Antibody Fv variants against a DUF2442 domain-containing protein

The starting design is an antibody Fv modelled against a DUF2442 domain-containing protein from Hyphomicrobiales. All structures and outcomes here come from computation, and none has been measured in an experiment.

Target sequence: MTTLDIDEGQLQVRSVDVTDDSIIFDMMDGRRIVAPLWWYPRLAKASPEQRAKGEILPFGDAVGWEDIDEYISAKALIIGGAAPGAILPAQAAE

Starting design: VH: QVQLQESGPGLVKPSQTLSLTCSFSGFSLTYPNVAVGWIRQPSGKGLEWLAHINSPDMIYYNPSLKSRLTISKDTSKNQVSLKITSVTAADTAVYFCAHMRLRYASFDYWGQGTLVTVSS VL: DIQMTQSTSSLSASVGDRVTITCRASQSISGYLNWYQQKPGKAVKLLIYYASKLQSGVPSRFSGSGSGTDYTLTISSLQQEDFATYFCQQVVTSNMTFGQGTKLEIK

The predicted pose of the binder on its target:
Amino acid sequence: MTTLDIDEGQLQVRSVDVTDDSIIFDMMDGRRIVAPLWWYPRLAKASPEQRAKGEILPFGDAVGWEDIDEYISAKALIIGGAAPGAILPAQAAE
Amino acid sequence: QVQLQESGPGLVKPSQTLSLTCSFSGFSLTYPNVAVGWIRQPSGKGLEWLAHINSPDMIYYNPSLKSRLTISKDTSKNQVSLKITSVTAADTAVYFCAHMRLRYASFDYWGQGTLVTVSS
Amino acid sequence: DIQMTQSTSSLSASVGDRVTITCRASQSISGYLNWYQQKPGKAVKLLIYYASKLQSGVPSRFSGSGSGTDYTLTISSLQQEDFATYFCQQVVTSNMTFGQGTKLEIK
């Protein structure tokens, strides 16, 4: 079942930010996609300095944090779903 | 040690579907920083990228061929497959599969290639 | 679409020569360019990625340079095993495209 048909232009990332509780992709088409940081254990465990080193990859539709071996596609943020090993924070669900 | 090997039908008739399989070892598509791609080369001509599939779930197709291509993976078997529908003589080529590092989109390990001829 | 042009399709040289192969993009690719070597009967080999970074295991006589639309592969002292066809590839867009190839032949 295909529940979402995503055009390639809708997947282009302009910038990335990682806050204390969120990962945020600002998209080239003006949308902002926000996901919980706890979905991504490597980012959640990383220092603020490591989180700040996200780089937009060559095709523009994903971000990599090479120092922590993490790669997150815009498609993955749009579709949703926690990464393997993610643990929902107690008392902080929202 | 990274190794890839293509297998295919050798000969396909026009209008049929061409099916190719890439079997690989020395890496896994569960790794977050890799992909497997397909590139073809008609005799005496250059290289044409067809498709690739990333470890997370991203699939990319050459837009000029997208309507005829289907790429899929079987991570447990370390295999990637490509289908090309409605083939013509223009699809006659050597077909390569290759390992790709995502950061620079570089194809750093290639199979030896398999020749597919489309002929009536 | 970004077109990659290798203006020289065939080049003759002797062992020991310095050889330069050029590649031009139809628009700026900001260094997102790789170089490959192809020999008959052998797997295609990555030489250079991101315009100038040398792939592990590739001899230091190979180097890459360039920016914007114009890129070069240089072999500083040609060896017998370097006679092959060389392709550039842009990777700035998801529709990755290759140059037509430059065949380097023994003189």
């Amino acid at each position: 079942m295909t529940t979402l048909d995503i055009d390639e232009g809708q997947l282009q990332v302009r910038s990335v930010d990682v806050t204390d509780d969120s990962i945020i992709f600002d998209m080239m088409d003006g949308r902002r996609i926000v996901a919980p940081l706890w979905w991504y254990p490597r980012l959640a465990k990383a220092s603020p300095e490591q989180r700040a080193k996200g780089e937009i990859l060559p095709f523009g539709d994903a971000v990599g944090w090479e120092d922590i071996d993490e790669y997150i596609s815009a498609k993955a943020l749009i579709i949703g779903g926690a990464a393997p090993g993610a643990i929902l924070p107690a008392q902080a669900a929202e | 040690q990274v190794q890839l090997q293509e297998s295919g039908p050798g000969l396909v008739k026009p209008s049929q579907t061409l099916s190719l399989t890439c079997s690989f070892s020395g890496f896994s598509l569960t790794y977050p920083n890799v992909a497997v791609g397909w590139i073809r080369q008609p005799s005496g001509k250059g290289l044409e990228w067809l498709a690739h599939i990333n470890s997370p779930d991203m699939i990319y197709y050459n837009p000029s061929l997208k309507s005829r291509l289907t790429i899929s993976k079987d991570t447990s078997k370390n295999q990637v497959s490509l289908k090309i529908t409605s083939v013509t003589a223009a699809d006659t080529a050597v077909y390569f599969c290759a390992h790709m590092r995502l950061r620079y989109a570089s194809f750093d390990y290639w199979g030896q290639g398999t020749l597919v001829t489309v002929s009536s | 679409d970004i077109q990659m042009t290798q203006s020289t399709s065939s080049l003759s040289a002797s062992v020991g020569d310095r050889v330069t192969i050029t590649c031009r993009a139809s628009q700026s690719i900001s260094g997102y360019l790789n170089w490959y070597q192809q020999k008959p009967g052998k797997a295609v080999k990555l030489l250079i990625y991101y315009a100038s970074k040398l792939q592990s295991g590739v001899p230091s006589r190979f180097s890459g340079s360039g920016s914007g639309t114009d890129y070069t592969l240089t072999i500083s002292s040609l060896q017998q095993e370097d006679f092959a066809t060389y392709f550039c590839q842009q990777v700035v867009t998801s529709n990755m495209t290759f140059g037509q190839g430059t065949k380097l032949e023994i003189k």

Residues are numbered sequentially along each chain, and those of the antibody are marked VH or VL. The Fv gathers around a target loop, where VH His52, VH Tyr60, VL Ser94 and VL Met96 surround target Phe59, and VL Tyr32 rests on target Pro58. VH Tyr60 also hydrogen-bonds to target Asp61, and VL Ser94 to target Glu8. Elsewhere, VH Asn33 lies against target Tyr71, VH Met58 meets target Ser73 and Lys75, and VH Arg103 forms salt bridges with target Glu55 and Glu66.

Each step mutates the parent sequence, meaning the best design so far, and is compared with it.

Step 1. What does VL Val92→Met do to the modelled interaction? Prediction: It leaves it about the same, and the parent sequence stays. In this CDR-L3 position, valine and methionine both only graze target Pro58 and Phe59, so the longer side chain finds no extra packing.

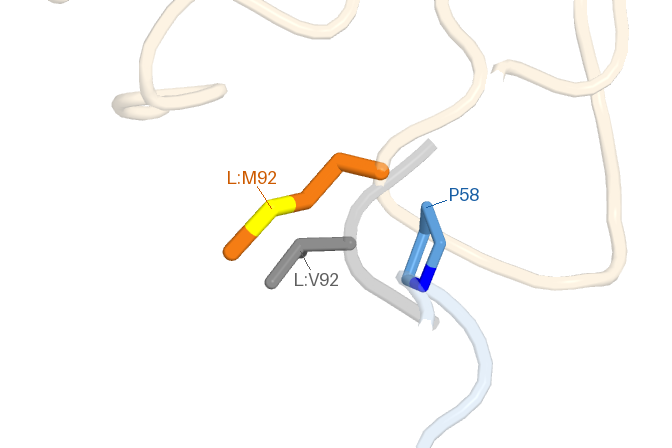
VL Val92→Met beside target Pro58, with the old side chain in gray, the new one in orange and the target in blue. Throughout, dashed lines are the polar contacts of just the one model drawn; the discussion ignores those that don't recur across predictions.

Step 2. How do VL Val91→Leu and VL Thr93→Phe fare together? Prediction: The pair comes out level with the parent sequence and is not kept. Within CDR-L3, VL Leu91 settles against target Pro58 and Phe59, which valine only brushed, while VL Phe93 loses threonine's faint contact with target Phe59. The effects may cancel, or both may be too small to matter.

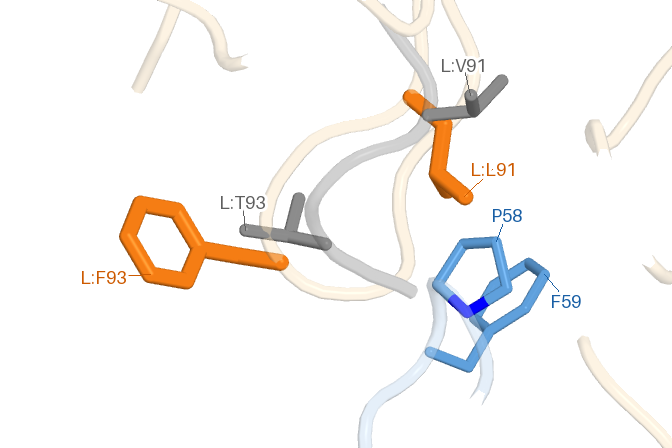
VL Val91→Leu and VL Thr93→Phe with target Pro58 and Phe59.

Step 3. What follows from VH Tyr60→Trp in CDR-H2? Prediction: The modelled interaction gets much weaker, so tyrosine stays. Tyrosine lies against target Phe59 and Asp61 and hydrogen-bonds to the aspartate, whereas the tryptophan variant cannot be placed reliably on the target. The larger double ring may not fit beside this loop while preserving the hydrogen bond.

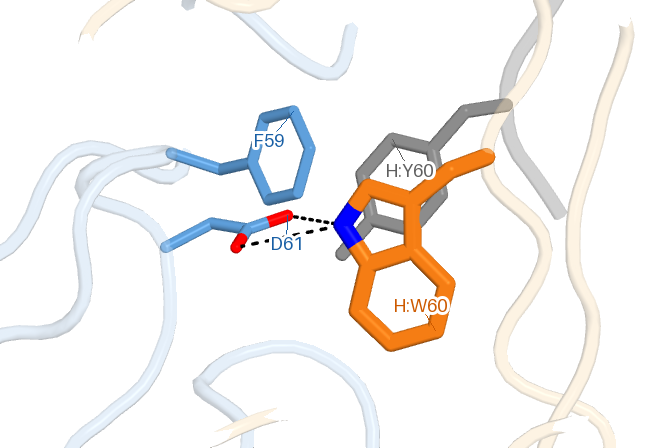
VH Tyr60→Trp with target Phe59 and Asp61.

Step 4. Where does VL Thr93→Val rank? Prediction: It roughly ties with the parent sequence, which is retained. Replacing a hydroxyl with a methyl group preserves the branched shape, and either residue makes only glancing contact with target Phe59. Polarity seems to matter little at this edge of CDR-L3.

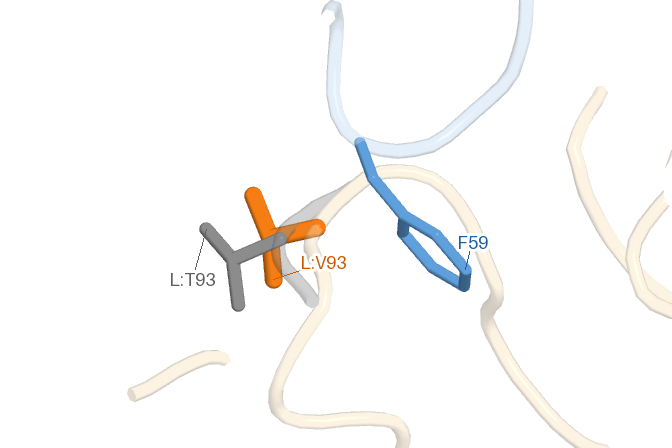
VL Thr93→Val with target Phe59.

Step 5. What is the effect of combining VH Tyr31→Arg with VH Arg101→Tyr? Prediction: The pair is predicted to improve binding, and this variant becomes the parent sequence. Neither old residue had a lasting contact with the target. Now VH Arg31 in CDR-H1 forms a salt bridge with target Asp69, and VH Tyr101 in CDR-H3 hydrogen-bonds to target Glu66. VH Ala105 also gains packing against target Pro58. A positive charge and a hydrogen-bond donor plausibly suit these acidic residues, but the mutations arrive together and neither can take the credit alone.

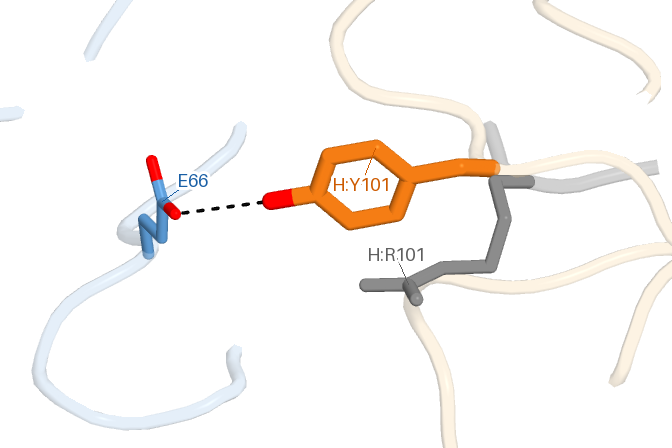
VH Arg101→Tyr with target Glu66.

Step 6. How does the design respond to VH Arg103→Ser? Prediction: It comes out behind, and arginine is kept. The long, positive side chain reaches from CDR-H3 to form salt bridges with target Glu55 and Glu66, while the short, neutral serine only skims target Leu57 and Pro58. Losing the charge pairing probably outweighs a new contact between VH Met100 and target Phe59.

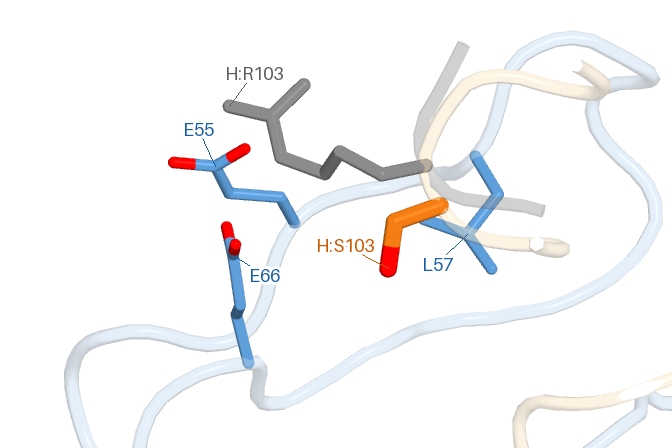
VH Arg103→Ser with target Glu55, Leu57 and Glu66.

Step 7. What happens with VH Leu102→Asp, also in CDR-H3? Prediction: This mutation is expected to impair binding severely and is dropped. Leucine sits against Tyr71 on a target strand, and with aspartate the model finds no dependable arrangement of the complex. A likely reason is that aspartate removes a hydrophobic contact while bringing negative charge toward an already acidic surface.

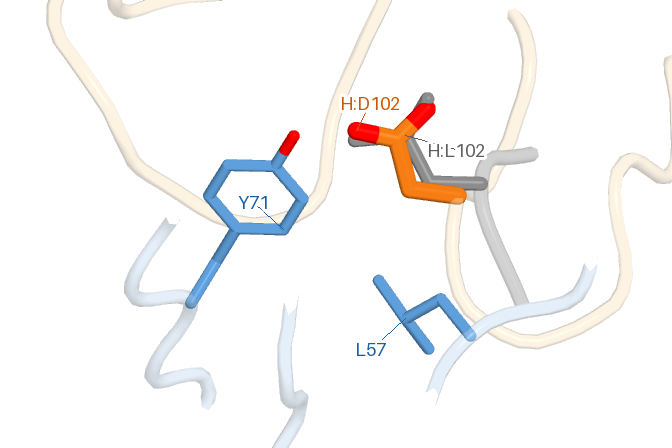
VH Leu102→Asp with target Leu57 and Tyr71.

Step 8. How does VH Tyr60→His with VH Tyr101→Lys compare? Prediction: Modelled binding is about unchanged, and the parent sequence stands. VH His60 keeps the packing against target Phe59 and the hydrogen bond to target Asp61, though not tyrosine's packing against target Glu8 and Asp61. VH Lys101 loses the hydrogen bond to target Glu66 and finds no stable partner. The Fv also shifts, gaining hydrogen bonds to target Asp69 and Lys75, losing one to target Glu8, and bringing VH Arg31 near the like charge of target Arg42. These trades blur each mutation's role, but the contrast with step 3 suggests that VH position 60 accommodates a single ring able to hydrogen-bond.

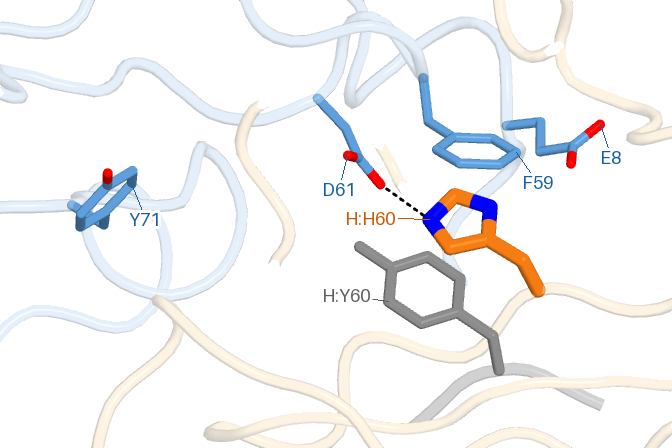
VH Tyr60→His with target Glu8, Phe59, Asp61 and Tyr71.

Step 9. What comes of VH Leu102→Glu together with VH Ala105→Asp? Prediction: The variant falls far behind, and neither mutation is carried forward. In the parent sequence, VH Leu102 touches target Tyr71, and VH Ala105 fits against target Pro58 and Phe59. With two carboxylates in their place, the position of the Fv becomes uncertain. The blame cannot be divided, although the result agrees with step 7 in suggesting that this nonpolar part of CDR-H3 tolerates negative charge poorly.

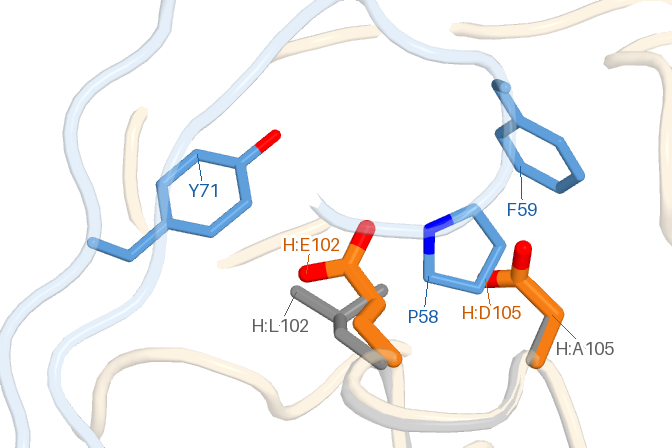
VH Leu102→Glu and VH Ala105→Asp, laid onto the pose of the parent sequence, with target Pro58, Phe59 and Tyr71.

Step 10. What does VL Tyr32→Gly do in CDR-L1? Prediction: It makes little difference to computed binding and is not adopted. Removing the ring ends its contact with target Pro58, and VH Arg103 loses its salt bridge to target Glu66. However, VL Tyr50 now meets target Pro58, VH Met100 meets target Phe59, and VH Tyr101 leans on target Glu66. These new contacts may make up for the losses.

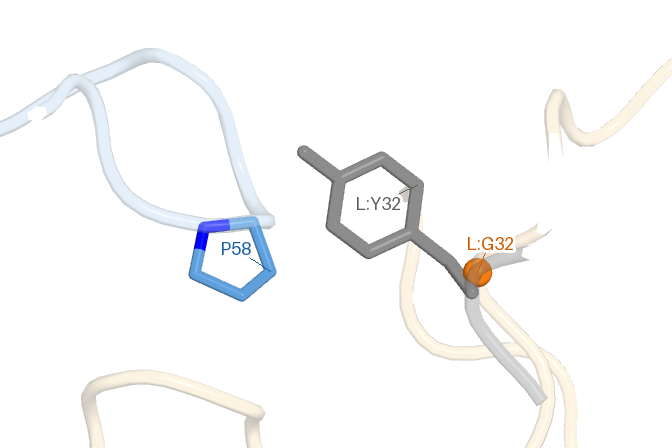
VL Tyr32→Gly with target Pro58.

Step 11. How does VH Tyr104→Leu fare in CDR-H3? Prediction: The modelled interaction gets weaker, so the parent sequence is unchanged. Both side chains only brush target Pro58, and the variant even adds contacts elsewhere, from VH Arg31 and VH Asn33 to target Asp69 and from VH Tyr60 to target Tyr71. The contacts do not explain this result.

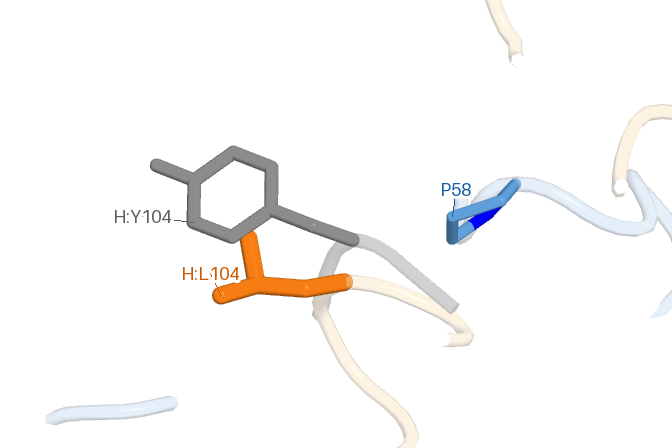
VH Tyr104→Leu with target Pro58.

Step 12. Where do VH Tyr101→His and VH Tyr104→Ile leave the design? Prediction: Together they are predicted to impair binding, and both tyrosines stay. VH His101 lacks the hydrogen bond to target Glu66, while VH Ile104, like tyrosine, scarcely reaches target Pro58. The lost bond may contribute, but step 8 lost it without an overall penalty. Read alongside step 11, this hints that VH position 104 prefers tyrosine to an aliphatic side chain.

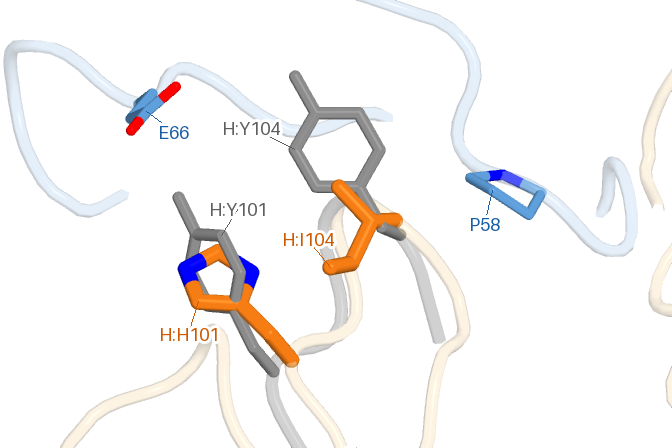
VH Tyr101→His and VH Tyr104→Ile with target Pro58 and Glu66.

Step 13. What is the effect of VH Asn33→Leu in CDR-H1? Prediction: The variant comes out far ahead and becomes the parent sequence. Asparagine was hydrogen-bonded to target Asp69, whereas leucine nestles against target Glu66, Asp69 and Tyr71. Neighbouring VH Pro32 gains contacts with target Arg42 and Glu70, and VH Met58 with target Tyr71. Broader packing appears to be worth more here than the hydrogen bond, perhaps because the target's tyrosine ring and the carbon portions of its acidic side chains offer leucine a nonpolar surface.

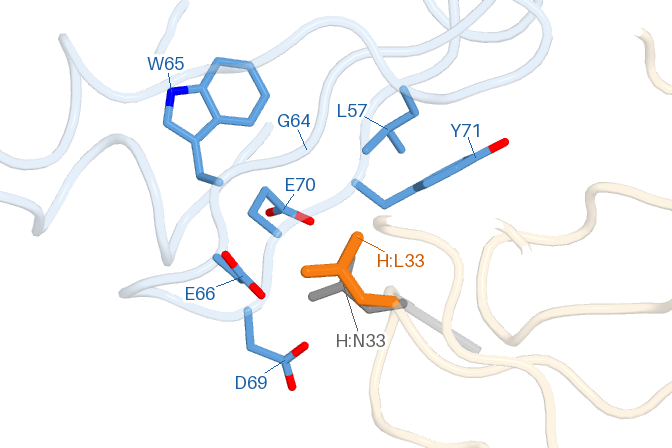
VH Asn33→Leu among target residues including Glu66, Asp69, Glu70 and Tyr71.

Step 14. What happens when VH Met58→Asp accompanies VH Met100→Leu? Prediction: The modelled interaction holds about steady, and neither mutation is kept. In CDR-H2, VH Asp58 replaces methionine's packing against target Tyr71 and Ser73 with hydrogen bonds to both. In CDR-H3, VH Leu100 loses methionine's contact with target Phe59. The polar bonds may offset the lost packing.

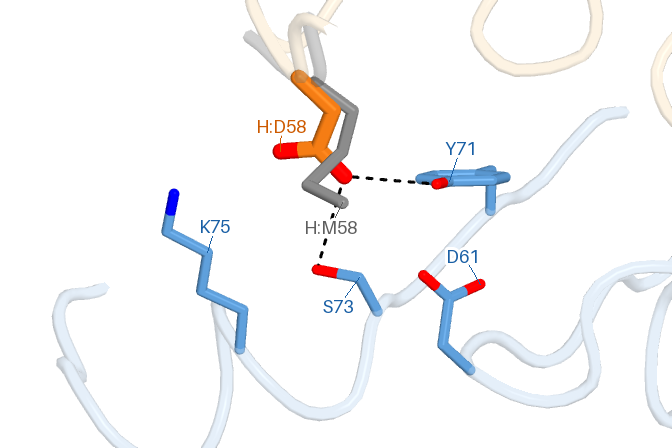
VH Met58→Asp with target Asp61, Tyr71, Ser73 and Lys75.

Step 15. How does VH Pro56→Gln with VH Met58→Asp rank? Prediction: This CDR-H2 pair comes out about even, so the parent sequence remains. VH Gln56 gives up proline's packing against target Tyr71 and only grazes target Glu70 and Ala83. VH Asp58 lies against target Tyr71, as methionine did, and turns the contact with target Ser73 into a hydrogen bond. As in step 14, these hydroxyl-bearing target residues seem to accept either a polar or a nonpolar partner at VH position 58.

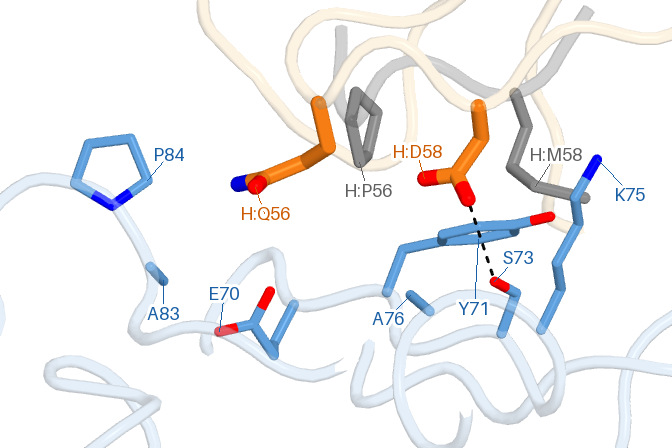
VH Pro56→Gln and VH Met58→Asp among target residues including Glu70, Tyr71, Ser73 and Ala83.

The best design overall is the variant from step 13, carrying VH Tyr31→Arg, VH Asn33→Leu and VH Arg101→Tyr. It comes out far ahead of the starting design in the prediction, and its interface is modelled with moderate confidence.

Final design: VH: QVQLQESGPGLVKPSQTLSLTCSFSGFSLTRPLVAVGWIRQPSGKGLEWLAHINSPDMIYYNPSLKSRLTISKDTSKNQVSLKITSVTAADTAVYFCAHMYLRYASFDYWGQGTLVTVSS VL: DIQMTQSTSSLSASVGDRVTITCRASQSISGYLNWYQQKPGKAVKLLIYYASKLQSGVPSRFSGSGSGTDYTLTISSLQQEDFATYFCQQVVTSNMTFGQGTKLEIK

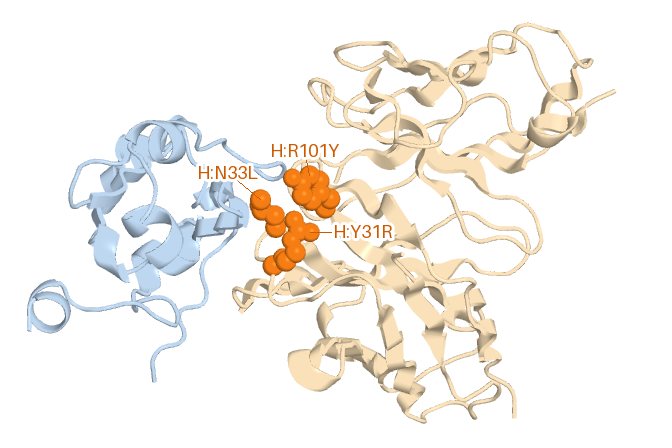
The whole final complex, with the target in pale blue, the Fv in pale orange and the side chains that differ from the start as orange spheres.

Against this target, the predictions favor nonpolar and aromatic packing at two patches. Target Pro58 and Phe59 are enclosed by VH His52, Tyr60, Met100 and Ala105, together with VL Tyr32, Ser94 and Met96. Target Tyr71 is covered by VH Pro32, Leu33, Pro56, Met58 and Leu102, with leucine at VH position 33 the clearest single advantage.

Around these patches, they favor positive charges and hydrogen-bond donors facing the target's acids: VH Arg103 at target Glu55, VH Arg31 at target Asp69, VH Tyr101 at target Glu66, and a tyrosine or possibly a histidine at VH position 60 for target Asp61. The tested VL positions and VH position 58 appear more permissive.

The predictions argue against acidic residues at VH position 102, tryptophan at VH position 60, shortening VH Arg103 to serine, and exchanging VH Tyr104 for an aliphatic residue, even though that tyrosine has little direct contact with the target.